Interviewer: The target is a thioredoxin-like fold domain-containing protein from Pristionchus entomophagus.

Target sequence: MSKFADMELVIADGRRVDAAAHLQGKIMALYLVDVDEEACSTLTRTLNDLEHKLEVAGKPFEVIVMSADREEKRLIESSFGMRQWSRFDGMTMIEPLRDEYNMFEAPALRIVNSDGTVVSDMAVEELQHFADGGTSATDLYEEWKSNELMDD

Starting minibinder: MLNDDELYEASFALLKEVFDVLDEDPARAIEILREGIEELAKRAENQELFAEYAQELTGFVNYLLAKIAAEENQ

The two are predicted to dock like this:
Amino acid sequence: MSKFADMELVIADGRRVDAAAHLQGKIMALYLVDVDEEACSTLTRTLNDLEHKLEVAGKPFEVIVMSADREEKRLIESSFGMRQWSRFDGMTMIEPLRDEYNMFEAPALRIVNSDGTVVSDMAVEELQHFADGGTSATDLYEEWKSNELMDD
Amino acid sequence: MLNDDELYEASFALLKEVFDVLDEDPARAIEILREGIEELAKRAENQELFAEYAQELTGFVNYLLAKIAAEENQ
Repeated sequence: MSKFADMELVIADGRRVDAAAHLQGKIMALYLVDVDEEACSTLTRTLNDLEHKLEVAGKPFEVIVMSADREEKRLIESSFGMRQWSRFDGMTMIEPLRDEYNMFEAPALRIVNSDGTVVSDMAVEELQHFADGGTSATDLYEEWKSNELMDD
Repeated sequence: MLNDDELYEASFALLKEVFDVLDEDPARAIEILREGIEELAKRAENQELFAEYAQELTGFVNYLLAKIAAEENQ
């Protein structure tokens, strides 16, 4: 049973896609963002750089924006500059996910696999290490994939 | 001339300026967007990055305008 069954994503060009089908086979970042938080602006830029490098490398990765605000313009602002970022359609679909992943204060970031299992809850620290040049985008992705395979 | 970081900041500021007006005066919001994109085109060092931001700005504004139009037809 897919965690994302009966959900839709709105992707960057405004198209609606079935979330479970779209996310199949991907590692994803669930990102709770507040554009007014200074810490979020740095993390947002780092995550965008990571996403771009993984896309170029052909690694299936998706960022899904979850806004702390309930206003859609604020959600869109939170995703600006995030080349191919997606968001769940409808703010009411976000609340169960925030509860399940314990994501109540921005910034919050969880790396999950396509069935919704968390493969990293240290993602903010991992992104800081990536931004400092301490790991490559593909090495970080492969570590996340490795955690998926060792799910005990 | 705007480097990549300044281009991001200017593009984001344009988005917010457009969104401040969009609900009450959509025609004015469209004018602000068009004029702002023309200015960014002149000032951006990285024209490929500018084109990406311009497409994103236009896409978000058009998305919201389409939602407003759909709601008025309800």

All structures and binding outcomes here are computed rather than measured. How does the first round, F19D in the binder's helix 1, fare?

Designer: It ranks lower than the parent, meaning the best design so far. Binder Phe19 rests against the target's Lys73, Ile76 and Glu77, with a backbone hydrogen bond to Lys73. The variant has no reliable pose, but aspartate probably gives up that packing and puts a negative charge near Glu77.

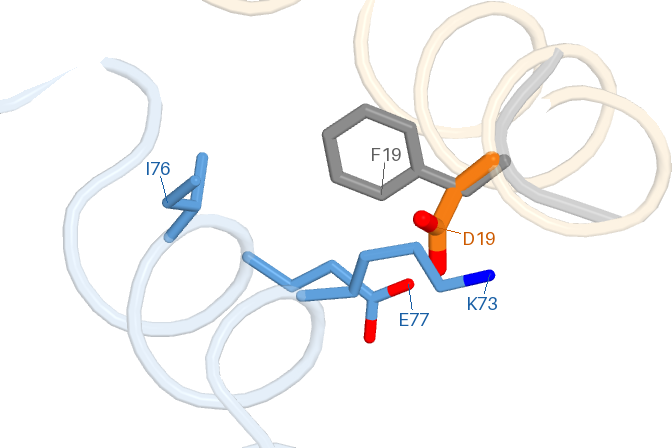
F19D laid onto the parent's pose, with the old side chain gray, the new one orange, and target Lys73, Ile76 and Glu77 blue. Throughout, dashed lines are the polar contacts of just the one model drawn; the discussion ignores those that don't recur across predictions.

Interviewer: What about Y8I, earlier in that helix?

Designer: The calculation disfavors it. Binder Tyr8 touches target Phe80, and a shorter, branched side chain may not replace its ring. The new contacts are uncertain.

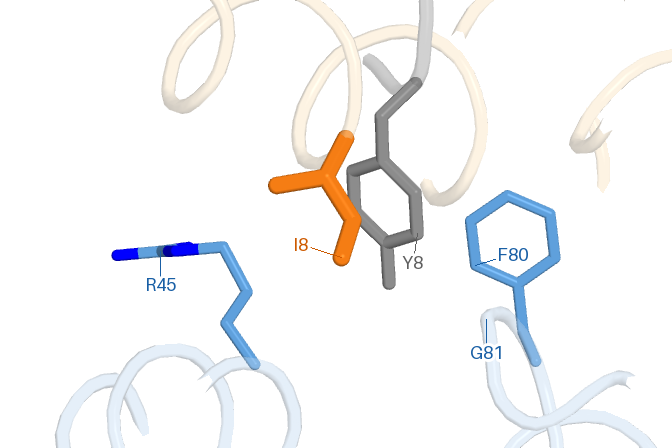
Y8I with target Arg45, Phe80 and Gly81.

Interviewer: And L64H, in helix 3?

Designer: It underperforms in silico. Binder Leu64 lies against target Glu72, Lys73 and Ile76. The model cannot place the variant confidently, though polar histidine plausibly makes a poorer partner for Ile76.

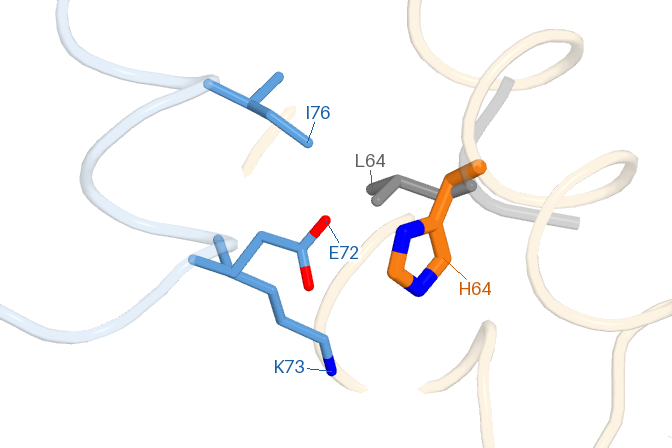
L64H with target Glu72, Lys73 and Ile76.

Interviewer: What does Y53E do, also in helix 3?

Designer: It is predicted to be damaging. Binder Tyr53 contacts target Phe80. No dependable pose emerges for glutamate, whose charge would presumably sit badly against that nonpolar ring.

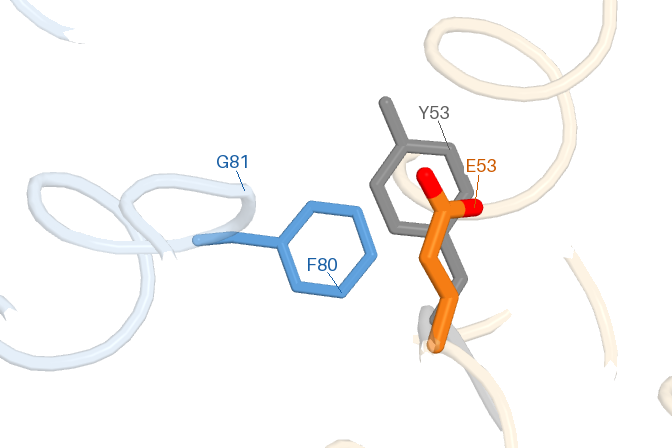
Y53E laid onto the parent's pose, with target Phe80 and Gly81.

Interviewer: How about F19W?

Designer: That design is less likely to bind, by the model, and its placement is unresolved. Tryptophan may be too bulky for the spot phenylalanine occupies against target Lys73, Ile76 and Glu77.

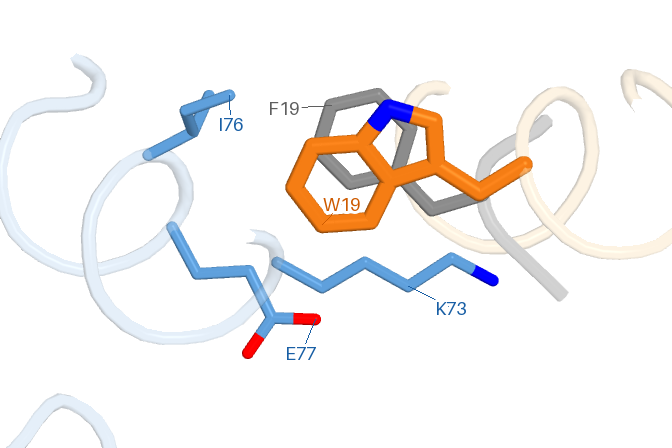
F19W with target Lys73, Ile76 and Glu77.

Interviewer: And F19L?

Designer: It is predicted to be tolerated, ranking about level with the parent, which stays. Its contacts are uncertain too. Taken with aspartate and tryptophan, it suggests that moderate size and hydrophobicity matter more here than aromaticity.

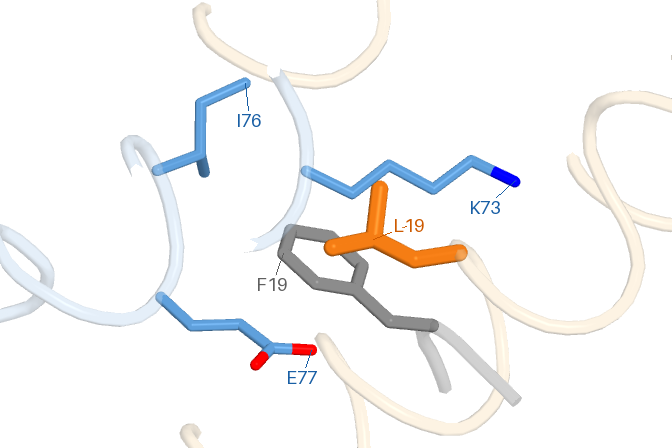
F19L with target Lys73, Ile76 and Glu77.

Interviewer: What happens with Y53A?

Designer: It ranks lower, with no trustworthy pose. Alanine adds no charge, so losing the ring against target Phe80 could account for both results at this position.

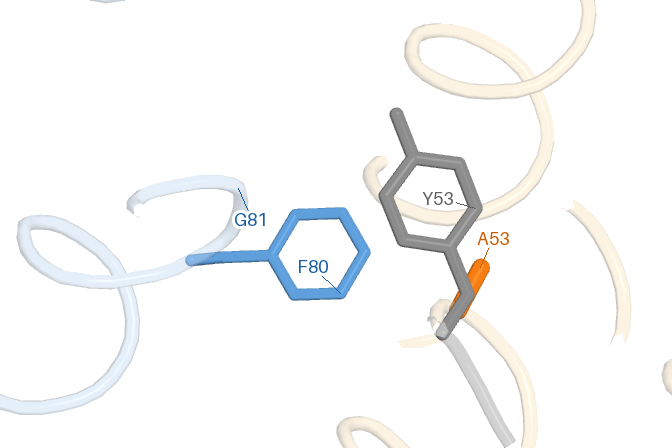
Y53A with target Phe80 and Gly81.

Interviewer: And E56Q, a turn further along helix 3?

Designer: The calculation favors it, and it becomes the parent. Binder Glu56 touches target Phe80 and hydrogen-bonds to the backbone of Gly81. Gln56 keeps both contacts and adds a bond to the backbone of target Met82, while binder Leu64 loses contact with target Lys73. An amide can donate hydrogen bonds as well as accept them, which likely suits this loop's exposed backbone.

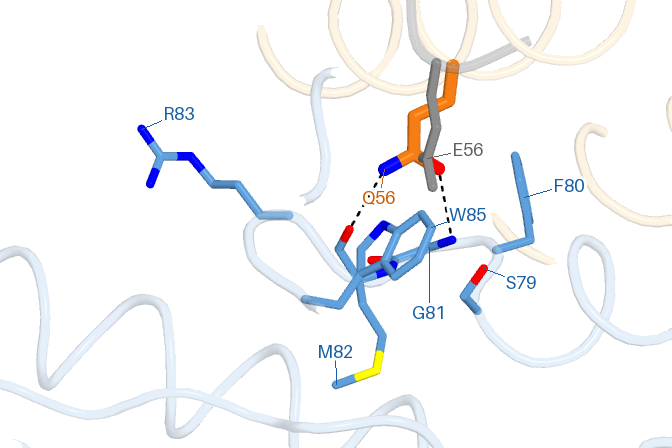
E56Q with target Ser79, Phe80, Gly81, Met82, Arg83 and Trp85.

Interviewer: What about Q56L at that same position?

Designer: It underperforms the new parent in silico. The pose is uncertain, but leucine's side chain cannot hydrogen-bond to target Gly81 or Met82, which supports a role for the amide.

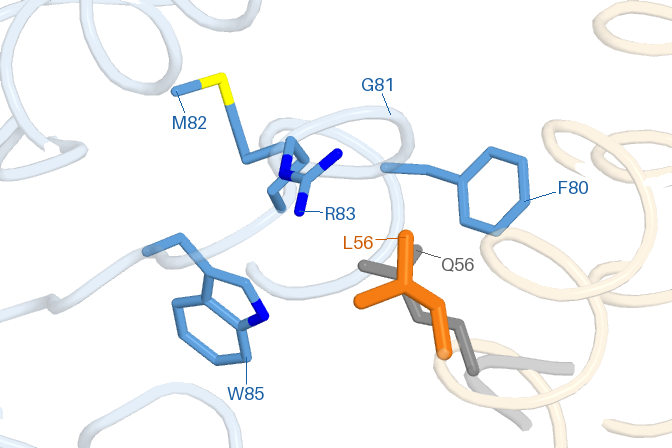
Q56L with target Phe80, Gly81, Met82, Arg83 and Trp85.

Interviewer: How does F19W fare with Gln56 in place?

Designer: It is disfavored by the calculation here too, again without a settled pose. The larger ring may still fit poorly against target Lys73, Ile76 and Glu77.

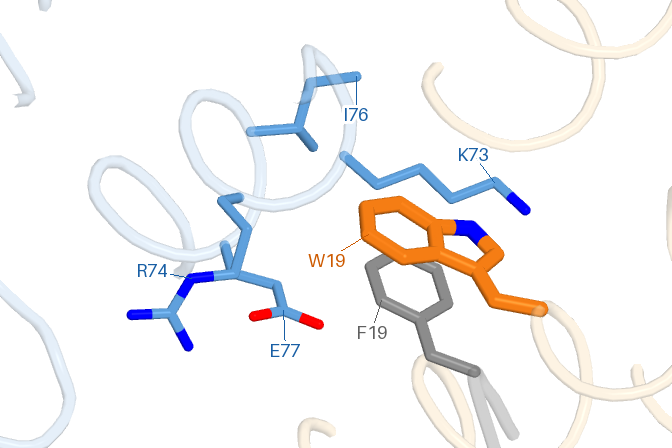
F19W with target Lys73, Arg74, Ile76 and Glu77.

Interviewer: And F60I, in helix 3?

Designer: It ranks far higher and is carried forward. Binder Phe60 contacts target Ile76, Phe80 and Trp85, whereas Ile60 touches only Ile76. The contacts alone don't explain the gain. Perhaps a smaller hydrophobic side chain lets the surrounding interface settle more comfortably.

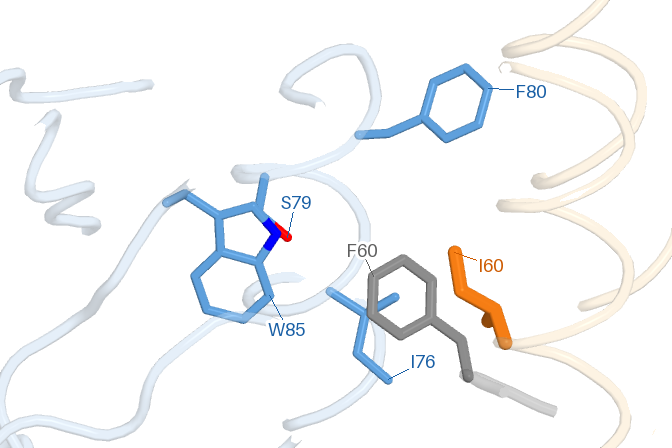
F60I with target Ile76, Ser79, Phe80 and Trp85.

Interviewer: What does L15F do in helix 1?

Designer: It is predicted to be severely damaging. Binder Leu15 fits against target Glu77 and Phe80. The variant cannot be placed reliably, but a rigid ring might crowd the binder side chains already gathered around Phe80.

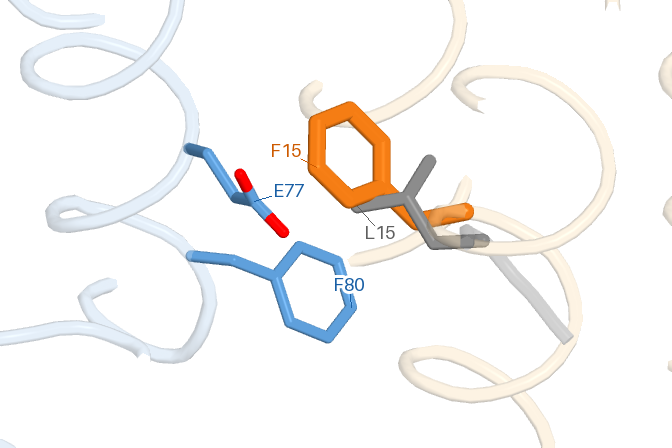
L15F with target Glu77 and Phe80.

Interviewer: How about Y8H?

Designer: It ranks lower. In this parent, binder Tyr8 spans target Ser41, Arg45, Phe80 and Gly81, while His8 reaches only Phe80. Binder Asp5 also loses its salt bridge to target Arg45, and binder Phe12 its contact with target Val35. Binder Tyr63 picks up target Val10 and Asp89, apparently too little to compensate for the smaller ring.

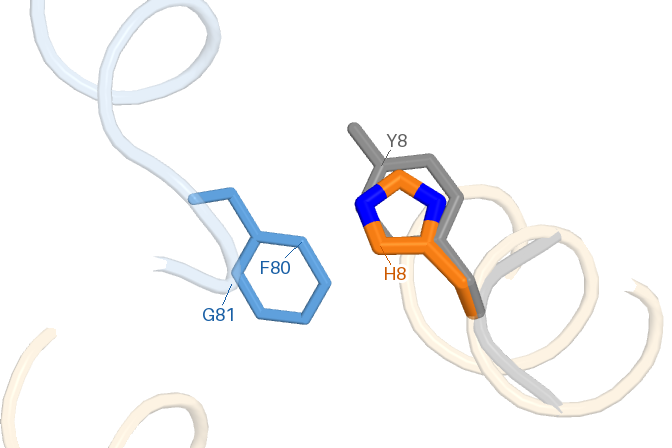
Y8H with the old binder laid onto the new pose, beside target Phe80 and Gly81.

Interviewer: And D5W, near the start of helix 1?

Designer: By the model, it is less likely to bind. Binder Asp5 forms a salt bridge with target Arg45, which tryptophan only grazes. Binder Tyr8 also loses target Ser41 and Arg45, so the charge pair may help hold this end of the helix in place.

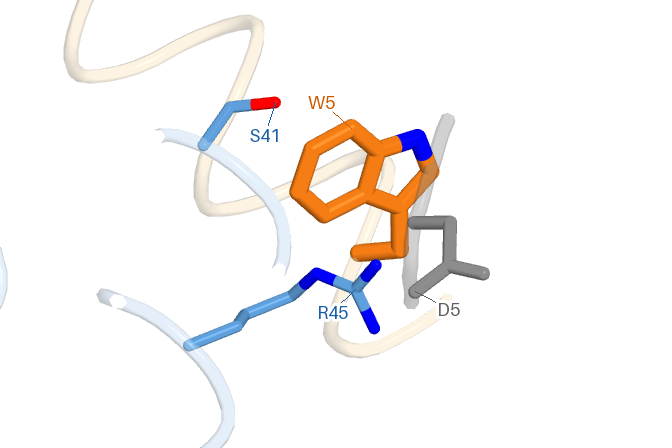
D5W with target Ser41 and Arg45.

Interviewer: What about Y63F, in helix 3?

Designer: The calculation strongly disfavors it. Binder Tyr63 hydrogen-bonds to target Glu72, while phenylalanine merely rests against it. Only the hydroxyl is removed, so that bond is the likely reason.

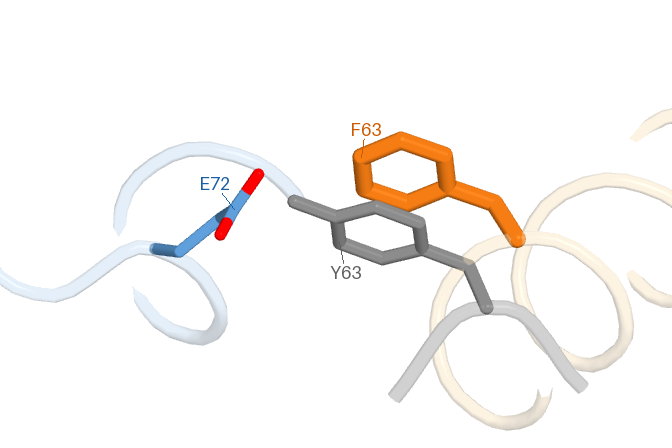
Y63F with target Glu72.

Interviewer: How does Y8I do on the current parent?

Designer: It ranks far lower. Of the tyrosine's contacts with target Ser41, Arg45, Phe80 and Gly81, isoleucine retains just a faint touch on Phe80. The binder shifts, with its Ile60 gaining Phe80, its Tyr53 losing it, and its Phe12 leaving target Val35. Tyrosine's reach seems to help set the binder's position.

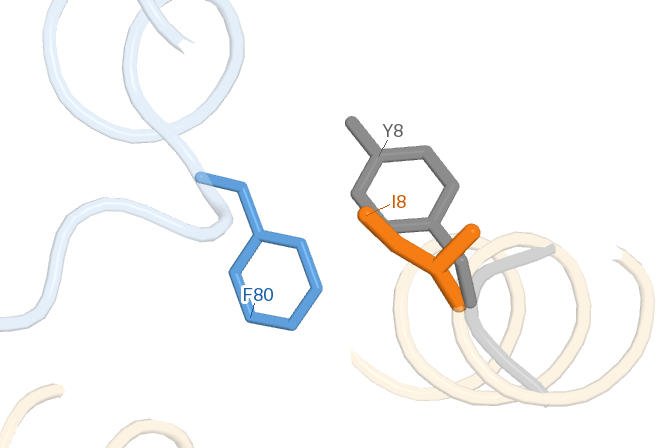
Y8I with the old binder laid onto the new pose, beside target Phe80.

Interviewer: And L64A?

Designer: It underperforms by a wide margin in silico. Binder Leu64 contacts target Ile76, but alanine makes no lasting contact, and binder Ile60 trades Ile76 for target Phe80. Binder Lys16 gains bonds to target Val35 and Asp36, yet the lost packing on Ile76 appears to outweigh them.

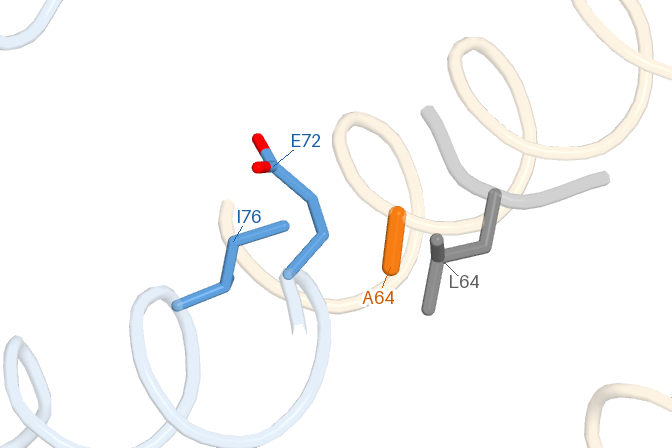
L64A with target Glu72 and Ile76.

Interviewer: What happens with Y63K?

Designer: That design is much less likely to bind, by the model. Lysine could in principle pair with target Glu72, but no convincing pose emerges. Together with Y63F, this suggests a preference for a hydrogen-bond donor held on a rigid ring.

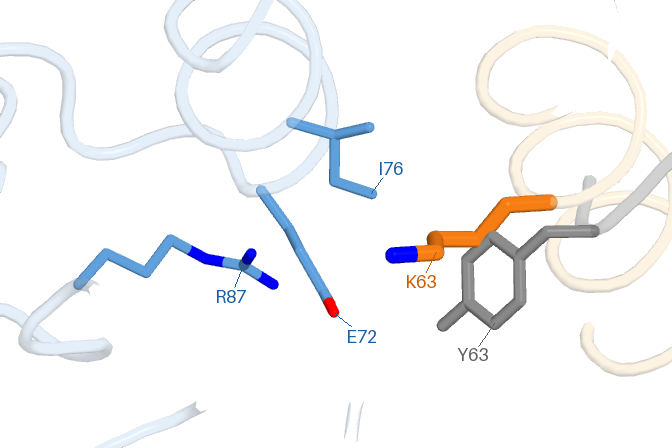
Y63K with target Glu72, Ile76 and Arg87.

Interviewer: And E9K, in helix 1?

Designer: It is predicted to be highly advantageous and is kept. Binder Glu9 forms a salt bridge with target Arg45, whereas Lys9 forms one with target Glu38. Binder Asp5 still pairs with Arg45, so the reversal may help by giving each residue its own partner. It also removes negative charge facing an acidic target.

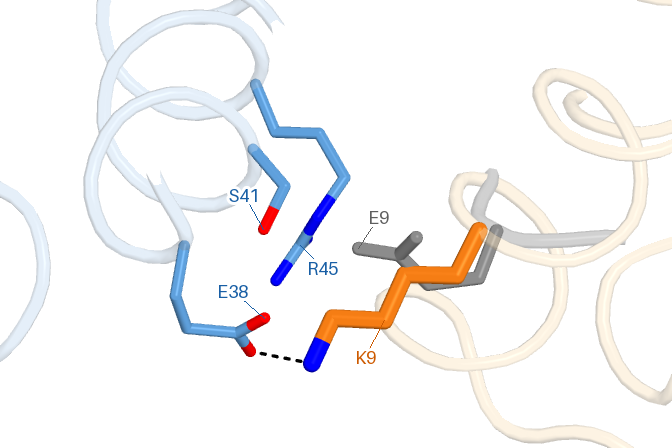
E9K with target Glu38, Ser41 and Arg45.

Interviewer: Where does that leave the design?

Designer: The best design overall carries E56Q, F60I and E9K. It ranks far higher than the start, and its interface is confidently predicted.

Final sequence: MLNDDELYKASFALLKEVFDVLDEDPARAIEILREGIEELAKRAENQELFAEYAQQLTGIVNYLLAKIAAEENQ

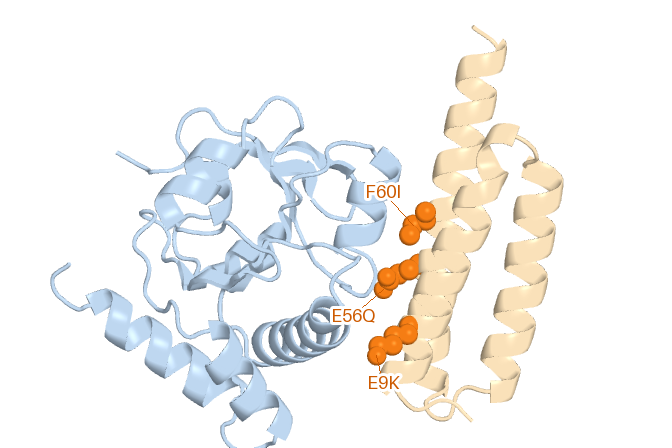
The final complex, with the target pale blue, the binder pale orange, and the side chains changed by E9K, E56Q and F60I as orange spheres.

Interviewer: So what does this target want from a binder?

Designer: The predictions favor close, mostly hydrophobic packing around the target's Phe80 and Ile76. The binder's Tyr8, Ser11, Phe12, Leu15, Tyr53 and Leu57 surround Phe80, while its Phe19, Ile60 and Leu64 cover Ile76. Size and shape appear to matter, with tyrosine preferred at binder positions 8 and 53, leucine at 15 and 64, isoleucine at 60, and phenylalanine or possibly leucine at 19.

Around that patch, they favor matched polar groups: an amide at binder position 56 for the target backbone at Gly81, and a tyrosine hydroxyl at 63 for target Glu72. The binder's Asp5, Lys9, Lys16, Asp23 and Lys67 form modelled salt bridges with the target's Arg45, Glu38, Glu77, Lys73 and Glu72 respectively, though no round changes the last three.

On the binder, the predictions argue against larger rings at 15, 19 and 60, acids at 19 and 53, smaller side chains at 8, 53 and 64, and histidine at 64. They also disfavor trading the polar groups at 5, 56 and 63 for hydrophobic ones.